# Mutations at a nanobody interface with a UpxY antiterminator

The binder covers a mixed surface of helix, strand and loop on a UpxY family transcription antiterminator from Mucilaginibacter pallidiroseus. It is a nanobody (VHH) of 113 residues, numbered sequentially along the chain, as is the target. All structures and changes in binding come from a computational model, and none is measured.

Target sequence: MKSPNDPNWMVLYTRSKWEKKVNRLLNDQNIVAYCPLVKTSKKWVDRQKVVEIPLFNSYIFVYARHLDLEKIVQTTGVVTYISYCGKPAIVRGQDIENIRAMVNKYHDLQAIPLQNLNIGDEAAILSGPWNNYQGAIQKINGKSVVMILKSMNYALTIRTDLQTLTPISKRN

Starting binder: DVQLQASGGGSVQAGGSLRLSCVASQNIVSKSVLGWYRQVPGSQRERVALIDEYFTMYAGSVEGRFTISRDNAKNSIYLQMNNLKPEDSAVYYCRAINSNDYWGQGTQVTVSS

A model of the two together, with the target as the first chain:
Amino acid sequence: MKSPNDPNWMVLYTRSKWEKKVNRLLNDQNIVAYCPLVKTSKKWVDRQKVVEIPLFNSYIFVYARHLDLEKIVQTTGVVTYISYCGKPAIVRGQDIENIRAMVNKYHDLQAIPLQNLNIGDEAAILSGPWNNYQGAIQKINGKSVVMILKSMNYALTIRTDLQTLTPISKRN
Amino acid sequence: DVQLQASGGGSVQAGGSLRLSCVASQNIVSKSVLGWYRQVPGSQRERVALIDEYFTMYAGSVEGRFTISRDNAKNSIYLQMNNLKPEDSAVYYCRAINSNDYWGQGTQVTVSS
């Protein structure tokens, strides 16, 4: 059994629009935190502006010991930590790197819960070999899926011209 | 009893390069999340870079200029700093995080314009 002193990546649930502030507050305490930010264009009065917004609304990743979570959630703007089966939800270090790579690779990346996809698309993703999928783009609800974070029940999507899409091969 | 010994700091002209090293007294580098932090007097310590088995992360102000790396066989953590700017001047600290949280003693980097 792993010691409570063994650190892991875990997920904090924050107040809406507090993700960047919580990230700063955690780093001020020398707590390792990661708030993935996506570059997106925002209409401004007389031009387009590129801004960085959180990929996951109200979520921030923290690398800490389980025993430290109760103190960490006292940080202003943190509501709680995310639990799975009565224990903190654990995110693999590889998933953290994969998220980081995707936010650097794609403009206008979005994270969509798998349950918000069409029932057929969700079932195909969950039943197929799509665990943490990175590769061929599959169009779902007018968006192109570029990665599946199956352990978190999320899909990362982009809006893409159809000319740049590579069809996902449906295999038996 | 683990100690982290940082070195490689010094004075350099803007645009120059430095390579920081941090040696652990025990075999912990392969089992840890490793980092470099920096601190200007009167300010809070800020994260510059992290590395572990799977990922690397950089502060936006240093991305593309700095590279964190490790050598598990030598129990060492490195920070290659290229295209240095006066605002990079600080004391740089290495860090190793496992079930314990270890910090190096720091090494001064001074970048003159």

In the starting complex, the binder's CDR2 lies across the target's W9, V32 and Y34 and a helix bearing G93, Q94, E97 and R100. CDR1 meets the target's Y63, and CDR3 reaches its N5, N30 and Y63. Framework residues contact the target's D28, N30 and A33.

A script chooses the mutations, all of which are in the binder. Each variant is built on and compared with the reference, the top design up to that point.

## 1. T56S and I97V

In the model, T56S with I97V appears to compromise binding severely. In the reference, the backbone of CDR2 residue T56 hydrogen-bonds to the target's R100, and CDR3 residue I97 rests against the target's Y63. Each mutation removes a single methyl group, yet the variant cannot be placed reliably on the target. The loss cannot be assigned to either from this pair alone, and the starting design remains the reference.

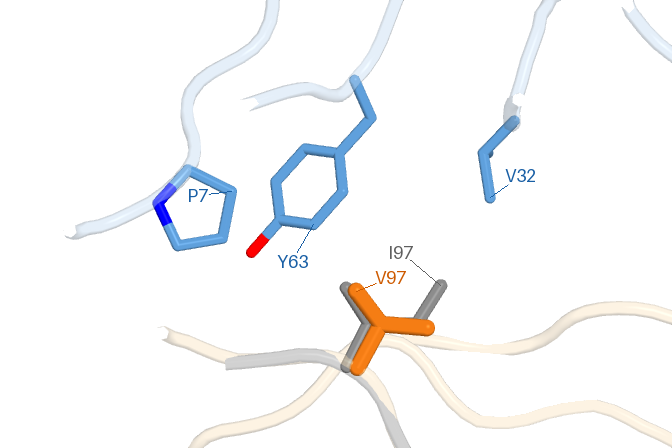
I97V beside target P7, V32 and Y63, with the old side chain in gray, the new one in orange and target residues in blue. Throughout, dashed lines are the polar contacts of just the one model drawn; the text follows the consensus of the predictions, so the two can differ.

## 2. M57L

With M57L, the binder is predicted to hold the target more tightly. Methionine at this CDR2 position lies against the target's W9 and Y34. Leucine keeps both contacts and also reaches the target's R100. A branched, less flexible hydrophobic side chain probably fits the aromatic patch more snugly. M57L is carried forward.

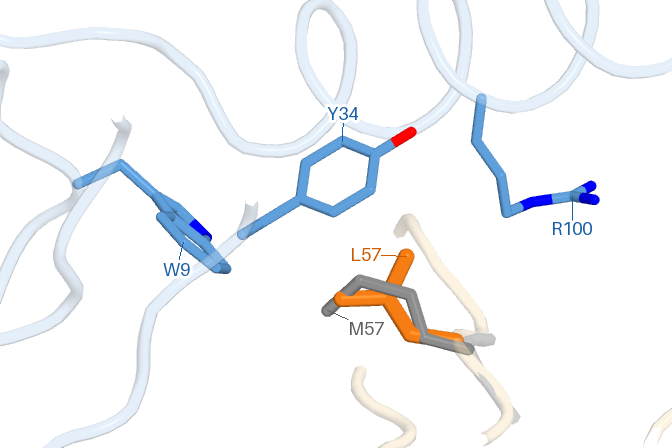
M57L with target W9, Y34 and R100.

## 3. S99L

When S99L is introduced, predicted affinity falls sharply. The CDR3 serine only grazes the target's N5, D6, P7 and R65, and with leucine the model finds no dependable binding arrangement. This stretch of the target is mostly polar, so it may offer little to a branched hydrocarbon side chain. The serine stays.

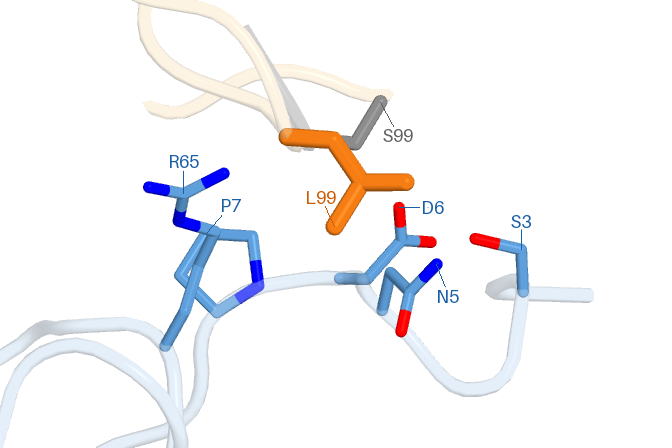
S99L laid onto the reference pose, with target S3, N5, D6, P7 and R65.

## 4. T56I

For the T56I variant, computed affinity drops relative to the reference. Threonine and isoleucine make the same backbone hydrogen bonds to the target's E97 and R100, so the contacts do not explain the decline. A larger nonpolar side chain may be poorly suited to these charged neighbors. The mutation is dropped.

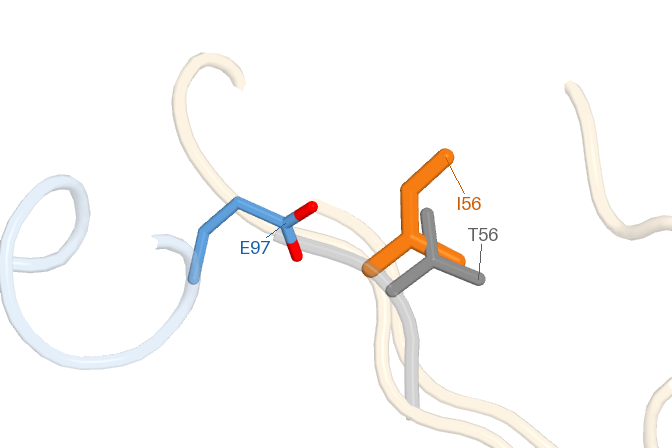
T56I next to target E97.

## 5. S99D

Versus the reference, S99D is predicted to bind far worse. The serine's light contact with the target's N5, D6, P7 and R65 gives way to a complex too uncertain to interpret. Although R65 could in principle pair with an aspartate, repulsion from the target's D6 may matter more. The reference is unchanged.

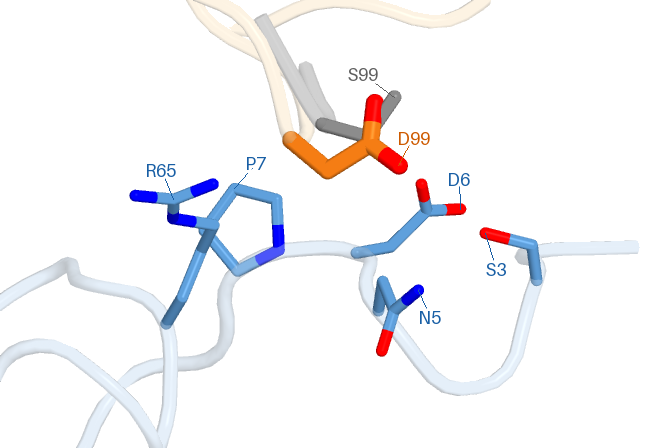
S99D superimposed on the reference pose, near target S3, N5, D6, P7 and R65.

## 6. F55D

Should F55D be adopted, the target is expected to be held much more weakly. The CDR2 phenylalanine sits against the target's W9, G93 and E97, whereas the aspartate variant has no well-defined position on the target. The mutation removes an aromatic ring and would bring a negative charge close to E97, and both effects are plausibly costly. F55 is retained.

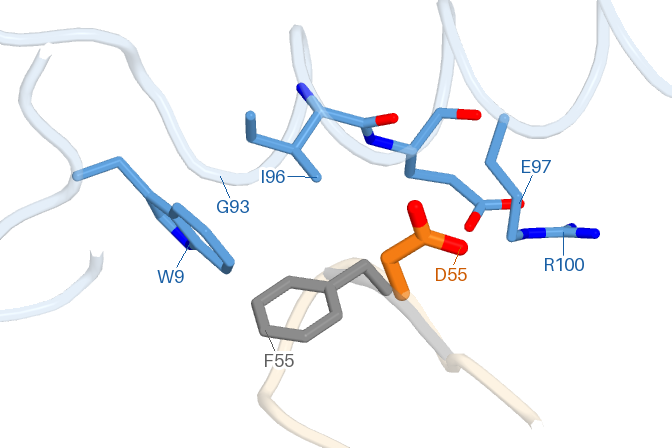
F55D placed in the reference pose, with target W9, G93, I96, E97 and R100.

## 7. V33A

According to the model, V33A appears to boost binding. Alanine at this CDR1 position still contacts the target's Y63, as valine does. Elsewhere, the backbone of binder S99 gains a hydrogen bond to the target's R65. The smaller side chain may let the neighboring CDR3 settle closer to the target. V33A joins M57L in the reference.

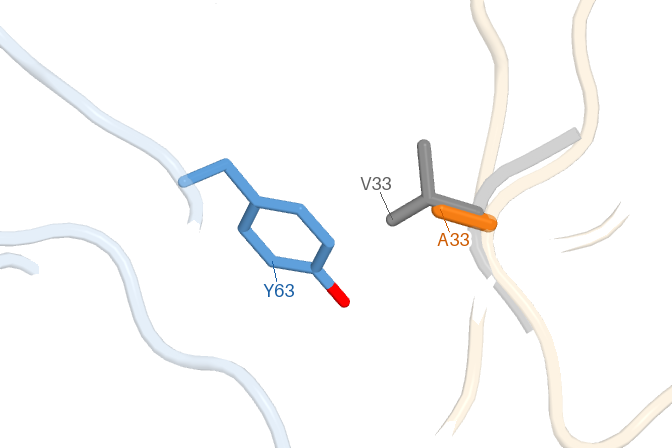
V33A against target Y63.

## 8. F55W and S99R

With F55W and S99R together, the modelled binder grips the target more tightly. In the reference, F55 contacts the target's W9 and E97. The larger tryptophan ring keeps these and extends to the target's Y63, G93 and I96, bridging the strands and the helix.

Arginine at binder position 99 preserves the serine's contact with target N5 and its backbone hydrogen bond to target R65. Its positive charge may suit the target's nearby D6, although no salt bridge appears. The contacts change most at position 55, but neither mutation is tested alone, so the gain belongs to the pair. Both are carried forward.

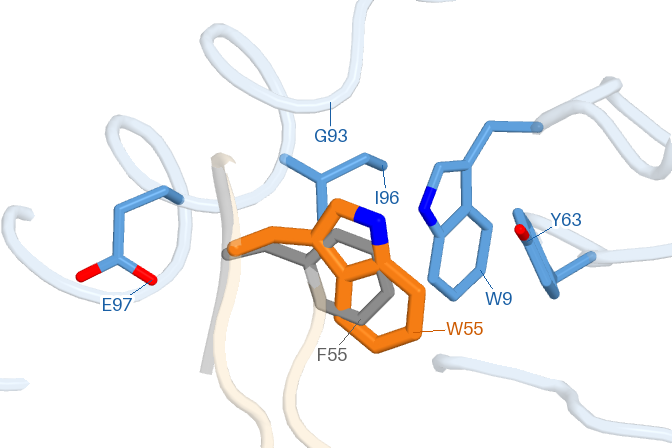
F55W among target W9, Y63, G93, I96 and E97.

## 9. L57R

When L57R is put into the binder, predicted affinity falls steeply. Leucine covers the target's W9 and Y34, and with arginine no credible complex emerges. A long, charged side chain probably fits this aromatic patch badly, and it may also be repelled by the target's R100. Leucine stays.

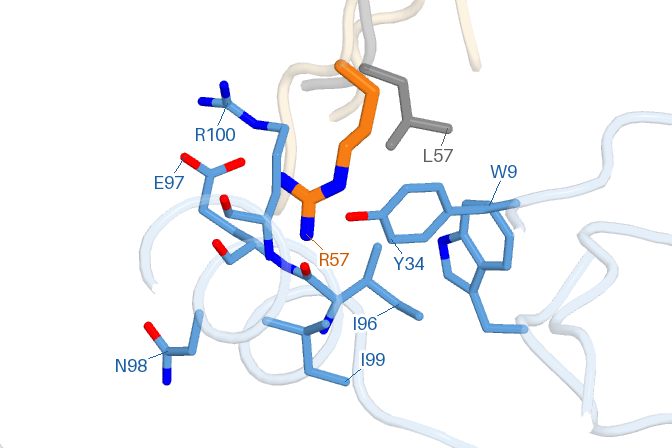
L57R overlaid on the reference pose, with target W9, Y34 and I96 through R100.

## 10. W55G

For the W55G variant, predicted affinity lies far below that of the reference. Glycine has no side chain to replace the tryptophan's contacts with target W9, Y63, G93, I96 and E97, and the binder's placement becomes uncertain. Together with F55D, this suggests that the site needs a large ring, since the loss occurs even without an added charge. W55 is kept.

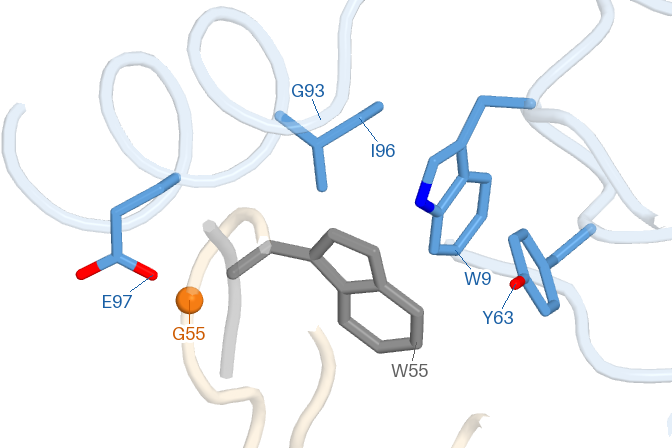
W55G laid onto the reference pose, with target W9, Y63, G93, I96 and E97.

## 11. D52I and I97Q

Versus the reference, D52I with I97Q is computed to bind much worse. The CDR2 aspartate only brushes the target's Y63, whereas isoleucine presses against both W9 and Y63. Glutamine at binder position 97 stays, like the isoleucine it replaces, in faint contact with target P7, V32 and Y63.

The surrounding residues rearrange. Binder W55 leaves target Y63 and G93 for Y34 and R100, binder Y54 also loses G93, and binder R99 reaches target D6. The new isoleucine may be displacing the tryptophan, although this variant cannot separate the two mutations. Neither is kept.

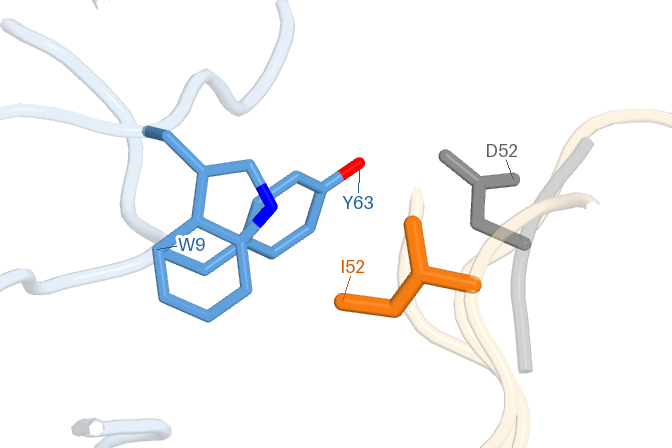
D52I with target W9 and Y63.

## 12. R99E

Should R99E be adopted, the predicted hold on the target weakens greatly. Arginine contacts target N5 and makes a backbone hydrogen bond to target R65, but the glutamate variant yields no trustworthy pose. As with S99D, an acidic side chain is disfavored here, consistent with repulsion from the target's D6. R99 remains.

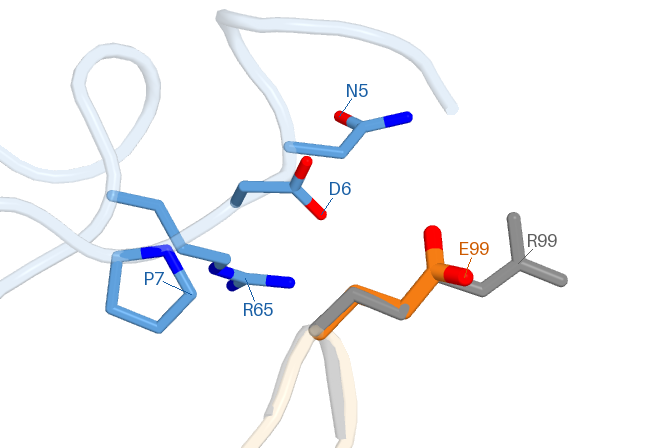
R99E set into the reference pose, beside target N5, D6, P7 and R65.

## 13. T56A

In the calculation, T56A appears to be neutral for binding. Alanine maintains the backbone hydrogen bonds to the target's E97 and R100. The threonine hydroxyl therefore seems dispensable, which points to added bulk as the likelier problem with T56I. The reference keeps threonine.

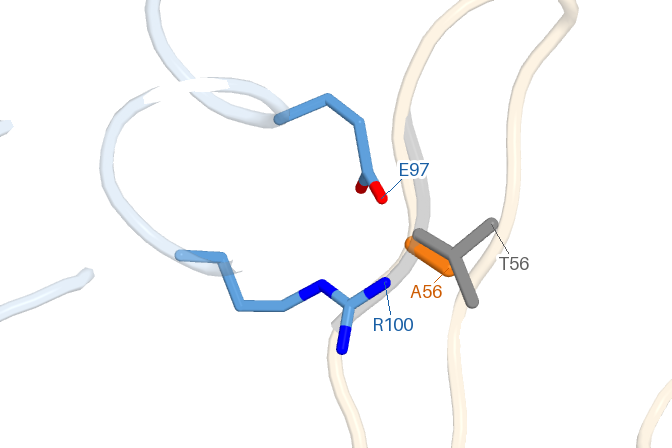
T56A with target E97 and R100.

## 14. R95Q

With R95Q, the binder is predicted to hold the target far less tightly. The CDR3 arginine lies against the target's N30 and hydrogen-bonds to its backbone. The shorter glutamine makes no lasting contact with the target, and binder W103 loses N30 as well.

New interactions form with the target's R65: backbone hydrogen bonds involving binder N98 and N100, and a salt bridge from binder D101. They do not compensate, which suggests that arginine anchors CDR3 in a more favorable position. R95 is retained.

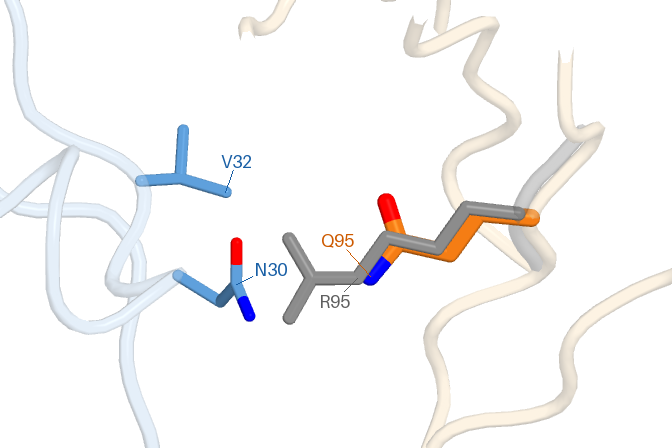
R95Q near target N30 and V32.

## 15. K31R

When K31R is introduced, predicted affinity holds about steady. Neither lysine nor arginine at this CDR1 position engages the target consistently. Exchanging one positive side chain for another away from the interface would be expected to matter little. The reference is unchanged.

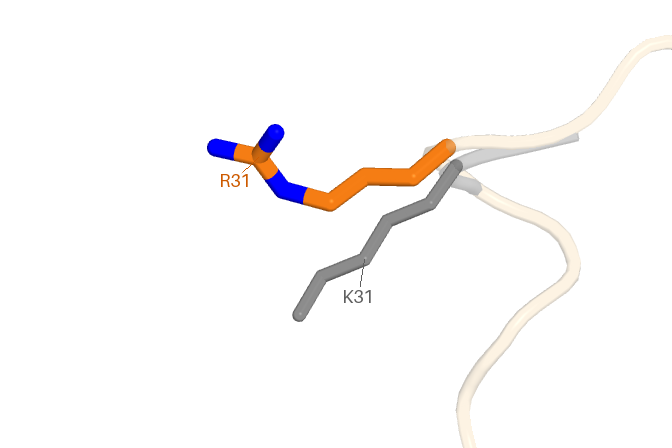
K31R, with no target residue close enough to be drawn.

## 16. N98S and R99K

For the variant carrying N98S and R99K, computed affinity stays roughly level with the reference. Serine at binder position 98, like asparagine, only skims the target's P7. Lysine retains the arginine's contact with target N5 and the backbone hydrogen bond to target R65, while binder I97 settles against target Y63. Either basic residue seems acceptable at position 99, at least in this pairing. Neither mutation is carried forward.

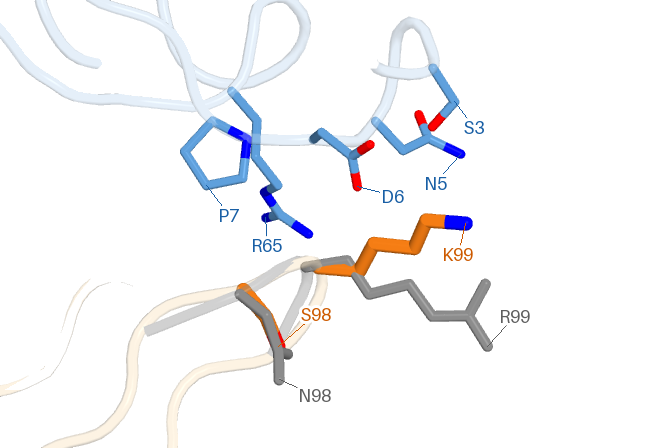
R99K and N98S with target S3, N5, D6, P7 and R65.

## 17. D52L

Versus the reference, D52L is predicted to bind far worse. Where aspartate has only slight contact with target Y63, leucine lies against both W9 and Y63. Binder W55 again shifts from target Y63 and G93 toward Y34 and R100, and binder R47 loses its hydrogen bond to the backbone of target A33.

This single mutation reproduces the tryptophan shift seen with D52I and I97Q. A hydrophobic residue at position 52 thus seems to compete with W55 for the same surface, costing more than its new contacts return. D52 stays.

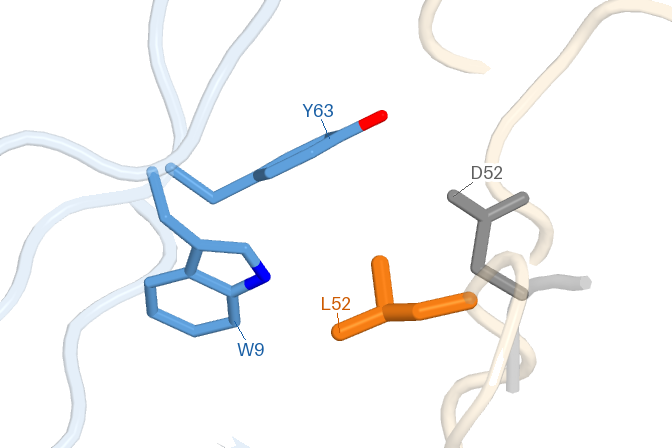
D52L against target W9 and Y63.

## 18. T56S

Should T56S be adopted, the target is expected to be held about as tightly as before. Serine keeps the backbone hydrogen bonds to target E97 and R100 and adds side-chain bonds to both, while binder D52 gains a hydrogen bond to target Y63. These bring no clear benefit, perhaps because water can satisfy the same groups. The result points toward I97V, or the combination, as the source of the loss in variant 1, although the background now differs. The reference is unchanged.

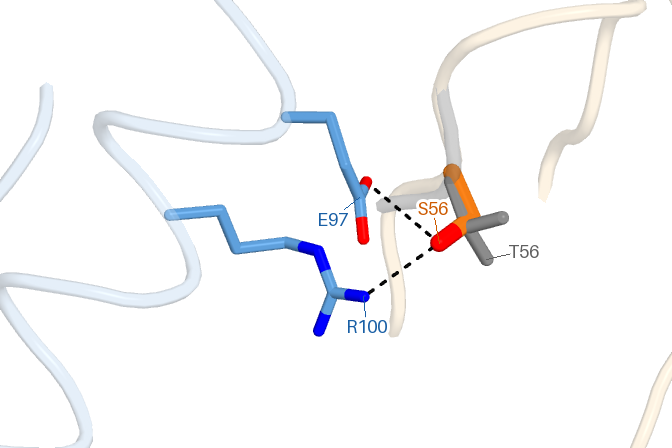
T56S with target E97 and R100.

## The final design

The best design overall is variant 8, which carries V33A, F55W, M57L and S99R. It is predicted to bind far better than the starting design, and its interface is modelled with confidence.

Final binder: DVQLQASGGGSVQAGGSLRLSCVASQNIVSKSALGWYRQVPGSQRERVALIDEYWTLYAGSVEGRFTISRDNAKNSIYLQMNNLKPEDSAVYYCRAINRNDYWGQGTQVTVSS

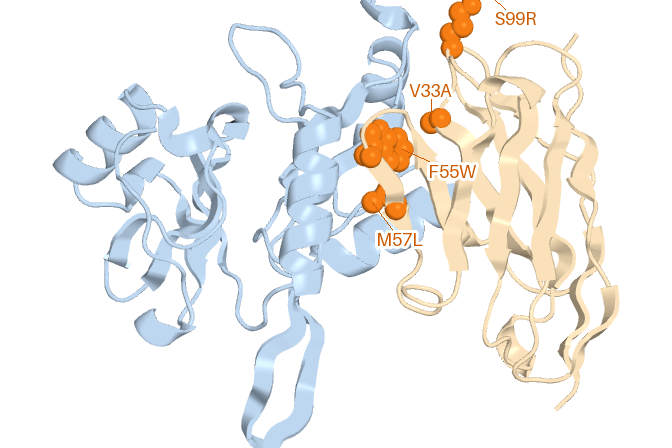
The whole final complex, with the target in pale blue, the binder in pale orange and side chains that differ from the start as orange spheres.

## What this target favors

The predictions favor a hydrophobic center built from CDR2: a large aromatic at binder position 55, spanning target W9, Y63 and the helix from G93 to E97, and leucine at 57 over target W9 and Y34. Nearby, they prefer alanine to valine at binder position 33, against target Y63, and retain aspartate at 52. Position 56 binds target E97 and R100 through its backbone and accepts threonine, serine or alanine.

In CDR3, the predictions favor arginine at 95 to hold target N30, and tolerate serine, arginine or lysine at 99, beside target N5 and R65. Framework contacts, untested by mutation, complete the interface: binder R47 with target N27 and A33, binder E63 with target R100 and N104, and binder W103 with target N30.

The model disfavors aspartate or glycine at binder position 55, isoleucine at 56, arginine at 57, glutamine at 95, and leucine or an acid at 99. It also argues against bulky hydrophobic residues at 52, whose added contacts appear to pull W55 out of place.